# Mutating a nanobody against a bacterial isomerase

The target is (4S)-4-hydroxy-5-phosphonooxypentane-2,3-dione isomerase from Pseudomonadota, or possibly one domain of it.

Target sequence: MEVTLVEINVKPDCIDAFLRVFRENHLGAVQEPGNMRFDVLQDSKIPTRFFIYEAYADEAAVLAHKKTPHYLACVDALEALMSEPRKKTVFNGIFP

Starting nanobody (VHH) sequence: EVQLVESGGGLVQAGGSLRLSCVASGIINSPLFQAWYRQPPGNERDWVATIIDDIAISADSVKGRFTVSRDNAKNTLYLQMNSLEPEDTATYYCWDASSQIWGQGTLVTVSS

Backbone model:
């Protein structure tokens, strides 16, 4: 199981755009055969800080996700919305 | 069924302007999330601009020169291209997020 936590910090005036972009990516991602989790999480105290909690069955499922239209459109638009580069941490799913 | 048809491409001199149109047939669900991409000859497809309802976002390479907009009454997405440069030469495609459908493309050629 491939597990990833992605921290995304958004420009203050781009929160609505970020939510729209990730809503479409989320709707697409949860329909993928190899997707096990795609949570879009907002920090309860810092409205511009988000975490994406992702889990995929294996590396092949991760590669398939990165070829989807909803992923590619998300990544392209996201670059204009972020206040700093995203931070990605990769894990093995031990007890998911 | 949703279909997307681009038009407005052609040959233009450097420094010139063109407006591309992408007409959607069928029902596009709200919220609107649509984009323009381009594929230069012999290269990969690059993102150009995205519109999400009334919020327009564009790539740094075209910022200030290209403007994405939408006419909901005509179900049409536009790309206004100003100050065109030879490196803008590409086939331009529109894309709709909710249907996940691409248009067939319209060729833009910018001559020096």
């Amino acid at each position: 199981m491939e597990v990833t936590l992605v921290e995304i910090n958004v420009k203050p005036d781009c929160i609505d755009a970020f939510l729209r972009v990730f809503r479409e990516n989320h709707l697409g991602a949860v329909q993928e055969p190899g997707n096990m989790r795609f949570d879009v999480l907002q920090d309860s105290k810092i409205p511009t800080r988000f975490f994406i909690y992702e889990a995929y069955a294996d590396e092949a499922a991760v590669l398939a996700h990165k070829k989807t239209p909803h992923y590619l459109a998300c990544v392209d638009a996201l670059e204009a919305l972020m206040s700093e580069p995203r931070k990605k941490t990769v894990f093995n799913g031990i007890f998911p | 069924e949703v279909q997307l048809v681009e038009s407005g491409g052609g040959l233009v001199q450097a420094g010139g302007s063109l407006r591309l149109s992408c007409v959607a047939s069928g029902i596009i669900n709200s919220p609107l999330f649509q984009a323009w991409y381009r594929q230069p000859p012999g290269n990969e497809r690059d993102w150009v601009a995205t519109i999400i309802d009334d919020i327009a976002i564009s790539a740094d390479s075209v910022k200030g020169r290209f403007t994405v907009s939408r006419d909901n009454a005509k179900n049409t997405l536009y790309l206004q291209m100003n100050s065109l440069e030879p490196e803008d030469t590409a086939t331009y495609y529109c894309w709709d997020a909710s249907s996940q459908i691409w248009g067939q493309g319209t060729l833009v050629t910018v001559s020096s």

Residues are numbered sequentially along each chain, not by an antibody scheme. Every structure and binding outcome here is computed, not measured.

The site is largely helical. One stretch of the target presents A17, R20, V21 and E24, and another runs from P69 to L81. The nanobody's F33, in CDR1, bridges the two. In CDR2, I52, I55 and I57 rest against the target, while D53 forms a salt bridge with its R20. Framework residues Y37 and W47 meet the target around D76, and W95 in CDR3 covers the target's P69 and A73.

Each round mutates the best design so far and is judged against it.

## Round 1: I52V

The model says I52V leaves the interface about as strong as before. In CDR2, I52 lies against the target's A17, R20 and V21. Valine, one carbon smaller, keeps only R20. The lost contacts apparently matter little, but nothing is gained, so the starting design stays.

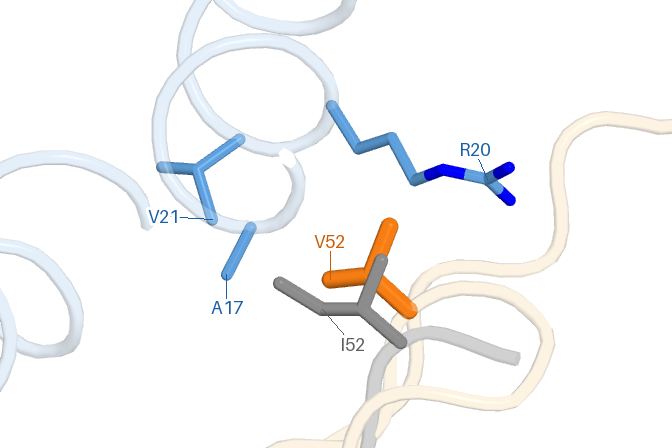
I52V beside target residues A17, R20 and V21, with the old side chain in gray, the new one in orange and the target's residues in blue. The close-ups each come from a single predicted structure, whose polar contacts are dashed; the text goes by what most predictions agree on, which may be fewer bonds.

## Round 2: T50S+I57N

The T50S+I57N change seems to hurt predicted binding badly. In CDR2, T50 only grazes the target's A77, while I57 leans on its L81. The variant cannot be placed reliably, so its contacts are unknown. A polar asparagine would be a poor partner for leucine, though the serine may share the blame. Both mutations are dropped.

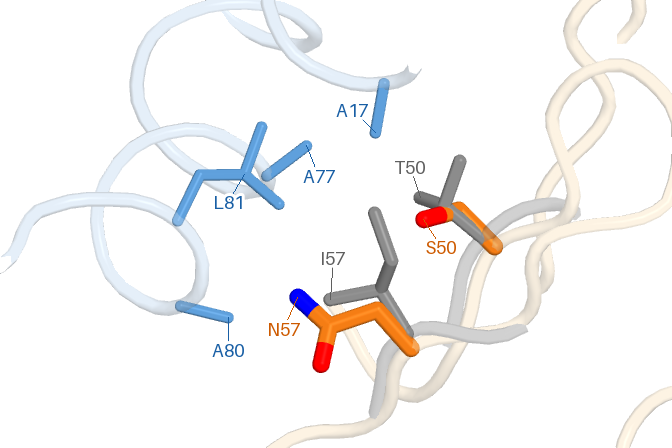
T50S+I57N, laid onto the earlier design's pose, near target residues A17, A77, A80 and L81.

## Round 3: Q100K

The Q100K variant is expected to bind less strongly than the best design so far. Q100, in CDR3, only brushes the target's H70, and with lysine there the model finds no dependable binding arrangement. A positive charge may be unwelcome here, but so slight a contact explains little. Q100 stays.

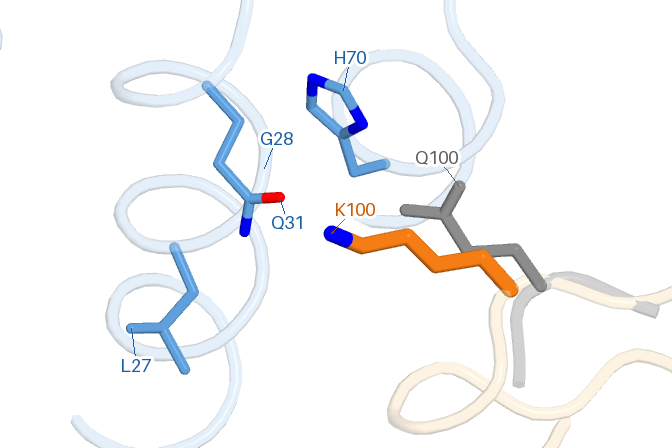
Q100K with target residues L27, G28, Q31 and H70.

## Round 4: I55V+S58L

According to the model, I55V+S58L leaves binding roughly unchanged. In CDR2, V55 keeps the isoleucine's contact with the target's A17 and adds R20. S58 has no consistent partner, and its leucine replacement just reaches the target's A80. The nanobody's Y37 also settles against the target's D76. These extra contacts bring no clear benefit, and neither mutation is kept.

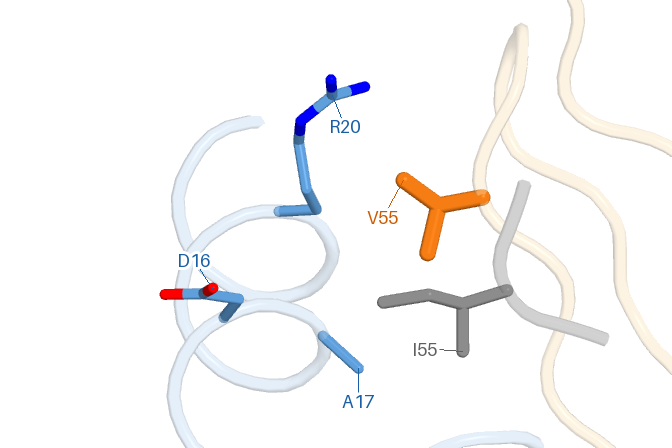
I55V with target residues D16, A17 and R20.

## Round 5: F33I

F33I appears to hurt predicted binding. The ring of F33 spans the target's V21, E24 and A73, and with isoleucine the complex becomes uncertain. Isoleucine is hydrophobic too, but it is shorter and has no flat face, so it probably cannot bridge the two helical stretches. The mutation is discarded.

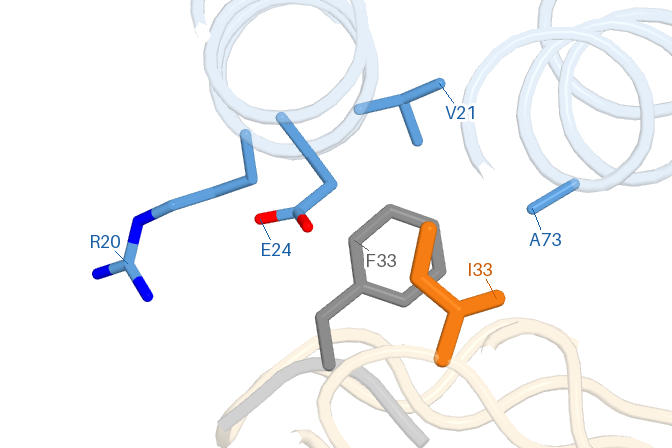
F33I with target residues R20, V21, E24 and A73.

## Round 6: I57V+W95A

Computed binding is weaker for I57V+W95A than for the best design so far. Both mutations trim nonpolar side chains: I57 in CDR2 meets the target's L81, and W95 in CDR3 covers its P69 and A73. No trustworthy pose emerges for the variant. Removing a whole indole ring is the more drastic change, but the two effects cannot be separated. The starting design stands.

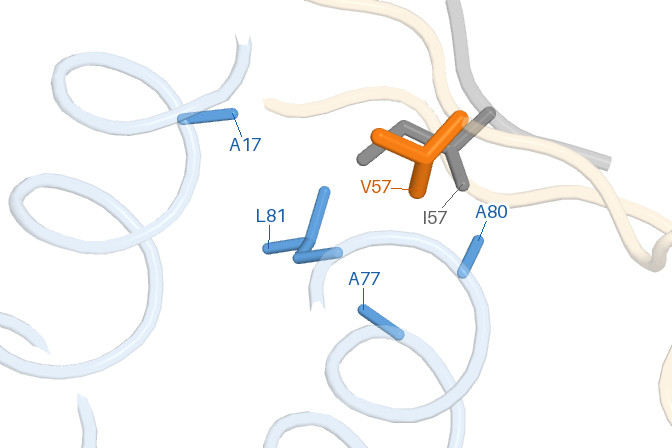
I57V with target residues A17, A77, A80 and L81.

## Round 7: I52M

The model says I52M weakens the interface. Isoleucine sits against the target's A17, R20 and V21, whereas the methionine variant has no well-defined fit. Since valine is tolerated here, this CDR2 position may prefer a compact, β-branched side chain to a long, flexible one. I52 stays.

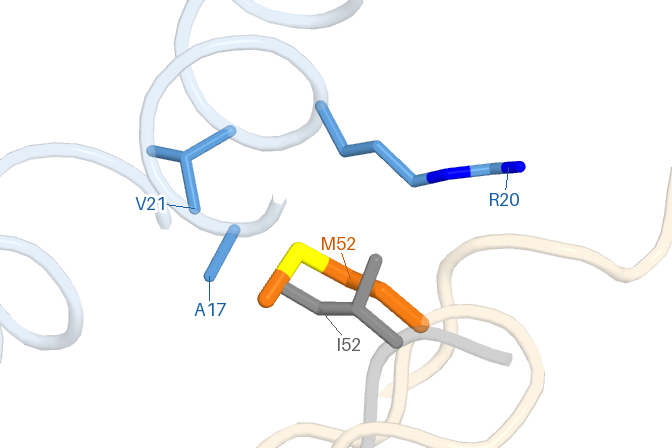
I52M with target residues A17, R20 and V21.

## Round 8: F33Y+I55V

The F33Y+I55V change seems to help predicted binding. Y33 keeps the ring's contacts with the target's V21 and E24, adds R20, and now hydrogen-bonds to the backbone of A73. The backbone of the nanobody's P31 also gains a hydrogen bond to the target's R20. V55 meets the target's A17, as isoleucine does.

Tyrosine preserves the ring while adding a hydroxyl, which makes it a plausible source of the gain, though it is not tested alone. Both mutations enter the best design so far.

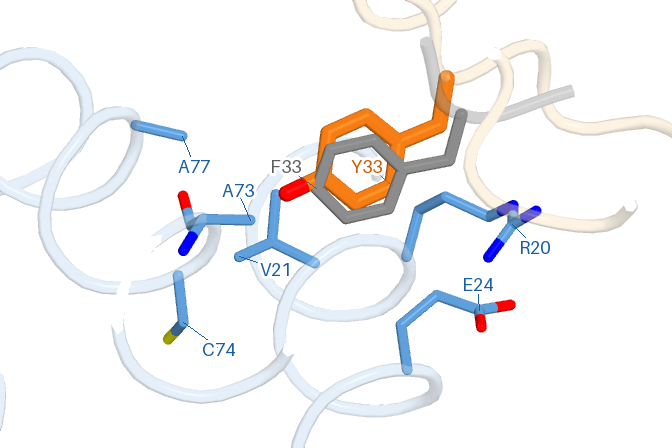
F33Y with target residues R20, V21, E24, A73, C74 and A77.

## Round 9: P31W+Y33R

The P31W+Y33R variant is predicted to bind far less strongly than the best design so far. In CDR1, P31 rests against the target's R20 and hydrogen-bonds to it through the backbone, while Y33 links both helical stretches. The model cannot settle on a position for the variant. Tryptophan may crowd the loop, and arginine replaces a ring with a positive charge near the target's own R20. Either could be responsible, and neither is kept.

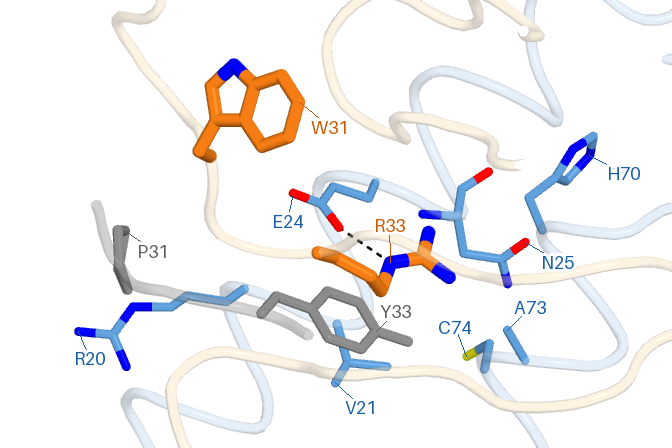
P31W+Y33R with target residues including R20, V21, E24 and A73.

## Round 10: V55D

In the model, V55D greatly weakens the interface. V55 in CDR2 touches the target's A17, and the aspartate variant has no reliable pose. Isoleucine and valine both suit this spot, which suggests that it needs a nonpolar side chain. A carboxylate pressed against alanine would lose water without gaining a polar partner. V55 stays.

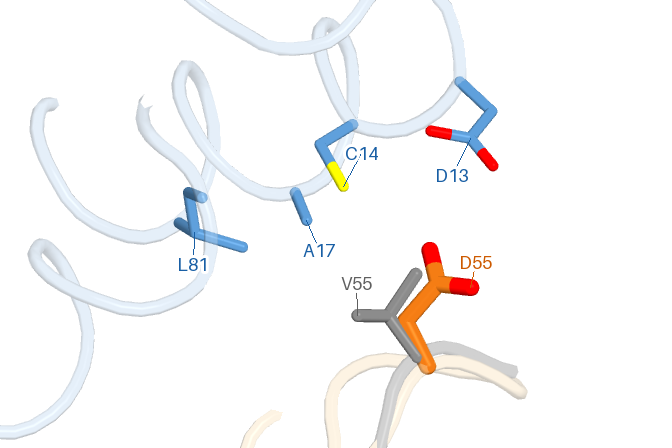
V55D, laid onto the earlier design's pose, near target residues D13, C14, A17 and L81.

## Round 11: L32S

L32S seems to help, with stronger predicted binding. Neither leucine nor serine at this CDR1 position makes lasting contact with the target, so the contacts do not explain the gain. An indirect effect on the loop between the nanobody's P31 and Y33 is one possibility. S32 is carried forward.

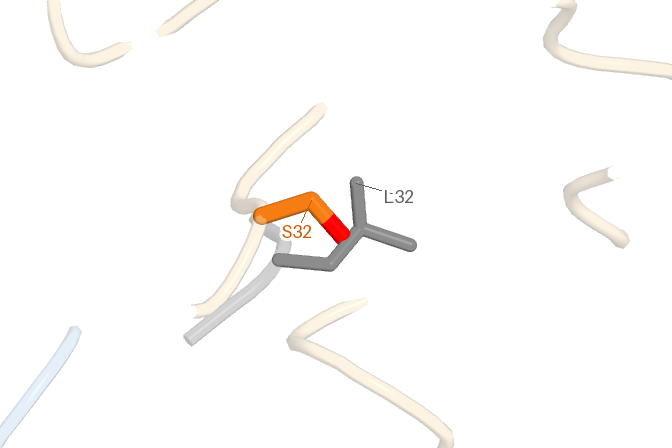
L32S, with no target residue close enough to be drawn.

## Round 12: P31S+Y33W

Binding of P31S+Y33W is computed to be much weaker than that of the best design so far. S31 loses the proline's contact with the target's R20, including the backbone hydrogen bond. W33 lies against the target's V21, E24 and A73, but gives up R20 and the hydrogen bond to the A73 backbone. The nanobody's D53 picks up a salt bridge with the target's R20, which evidently does not compensate. Both mutations are set aside.

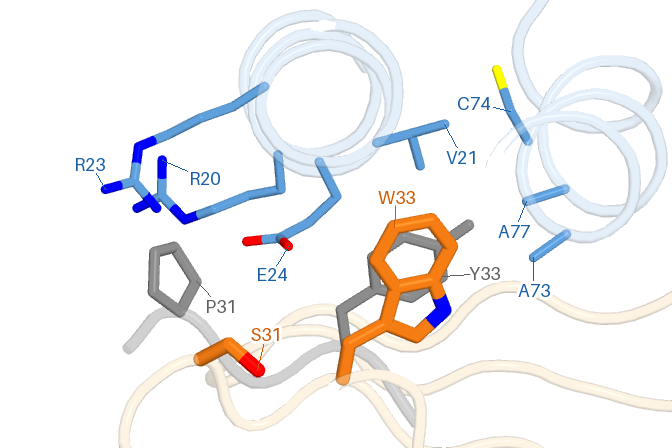
P31S+Y33W with target residues including R20, V21, E24 and A73.

## Round 13: Y33W

The model says Y33W alone sharply weakens the interface. The tyrosine's contacts with the target's R20, V21, E24 and A73 give way to an uncertain complex. Tryptophan is therefore costly even with P31 in place. Phenylalanine also works here without a hydroxyl, so the indole's bulk or shape is the likelier problem. Y33 stays.

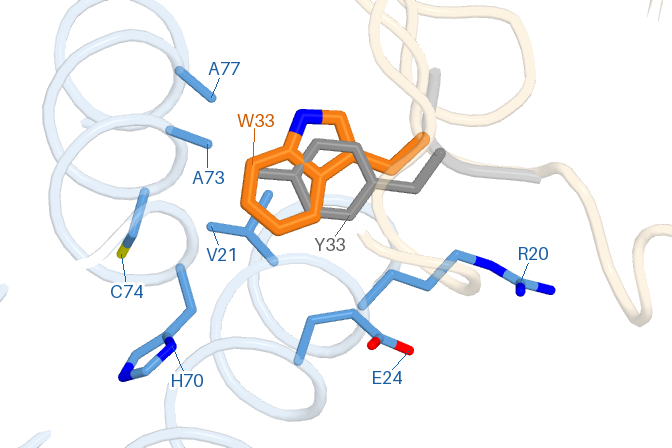
Y33W with target residues including R20, V21, E24 and A73.

## Round 14: A97L

The A97L change appears to help predicted binding a great deal. In CDR3, A97 scarcely reaches the target's E24, whereas leucine rests against its P69, a good nonpolar partner.

The whole nanobody also shifts. Its Y33, Y37 and W47 gain close contact with the target's A73, D76 and A77, respectively. Meanwhile its P31 and Y33 leave the target's R20, and the P31 hydrogen bond goes too. The benefit may come from this reseating as much as from the leucine's own contact. L97 joins the best design so far.

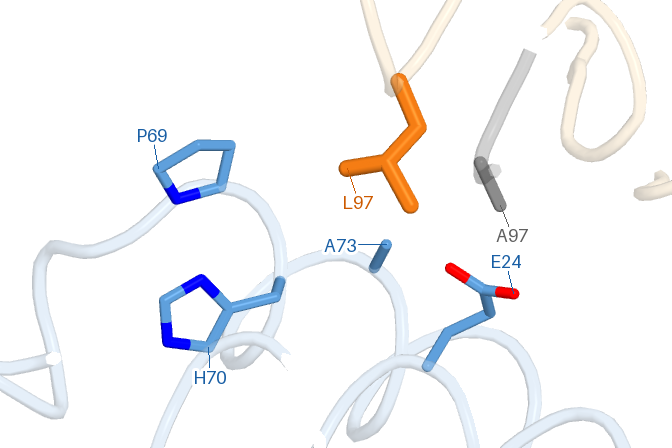
A97L with target residues E24, P69, H70 and A73.

## Round 15: I52V

On this new background, the I52V variant is expected to bind about as strongly as the best design so far. I52 touches the target's R20 and V21, and valine again keeps only R20. Elsewhere, the nanobody's S32 hydrogen-bonds to the target's E24, while Y33 and L97 reach the target's V21 and H70, respectively. The rearrangement gives no clear advantage, so I52 is retained.

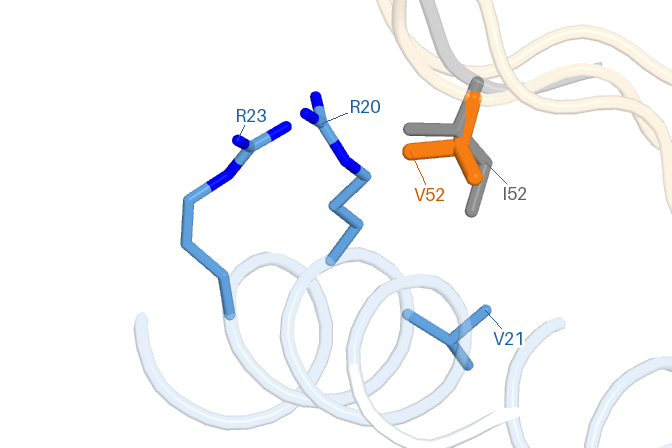
I52V with target residues R20, V21 and R23.

## Round 16: L97V+Q100E

The model says L97V+Q100E strengthens the interface. In CDR3, V97 keeps the contact with the target's P69 and adds A73. E100 lies against the target's P69, as the glutamine does, with no salt bridge evident. Valine may fit more snugly, but neither mutation is tested alone.

The nanobody's Y33 loses its hydrogen bond to the target's A73 backbone, so that bond is apparently dispensable. Both mutations are kept.

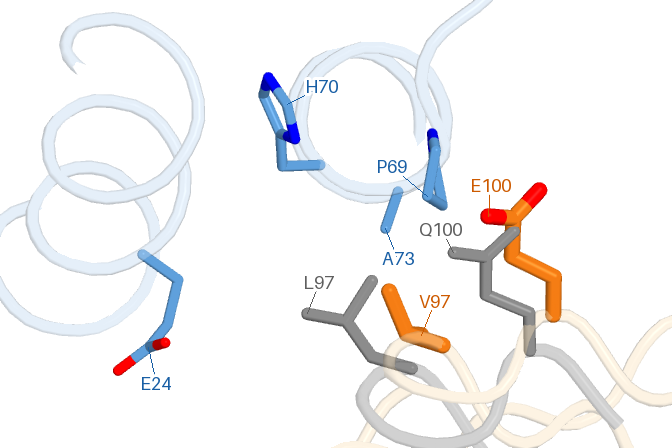
L97V+Q100E with target residues E24, P69, H70 and A73.

## The resulting design

The best design overall carries L32S+F33Y+I55V+A97V+Q100E relative to the start. Its predicted binding is far stronger, and its interface is modelled with confidence.

Final sequence: EVQLVESGGGLVQAGGSLRLSCVASGIINSPSYQAWYRQPPGNERDWVATIIDDVAISADSVKGRFTVSRDNAKNTLYLQMNSLEPEDTATYYCWDVSSEIWGQGTLVTVSS

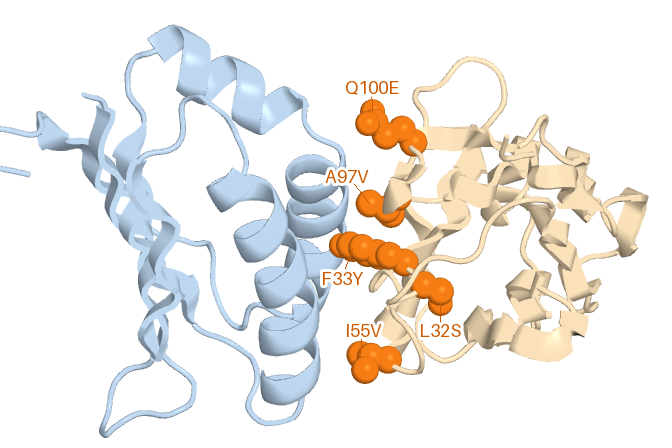
The whole final complex, with the target in pale blue, the nanobody in pale orange and the side chains that differ from the start as orange spheres.

## What this target wants

The predictions favor close, largely nonpolar packing against both helical stretches. Nanobody position 33 suits a six-membered aromatic ring, ending as tyrosine against the target's E24 and A73. Beside it, P31 meets the target's R20 and E24, and position 32 does better as serine than leucine. In CDR3, W95 and a medium-sized aliphatic residue at 97 cover the target around P69 and A73, with E100 alongside.

In CDR2, the predictions favor isoleucine or valine at 52 and 55, facing the target's A17, R20 and V21, and retain I57 against its L81. The framework contributes too, with Y37 hydrogen-bonding to the target's D76 and W47 covering D76, A77 and A80. The nanobody's D53 and D60 form salt bridges with the target's R20 and K11, respectively, although its K63 brings a like charge near K11. The value of these framework and charged contacts is untested.

The predictions disfavor isoleucine or tryptophan at nanobody position 33, methionine at 52, aspartate at 55 and lysine at 100. They also caution against T50S+I57N, I57V+W95A, P31W+Y33R and P31S+Y33W, although only Y33W among those mutations is tested on its own.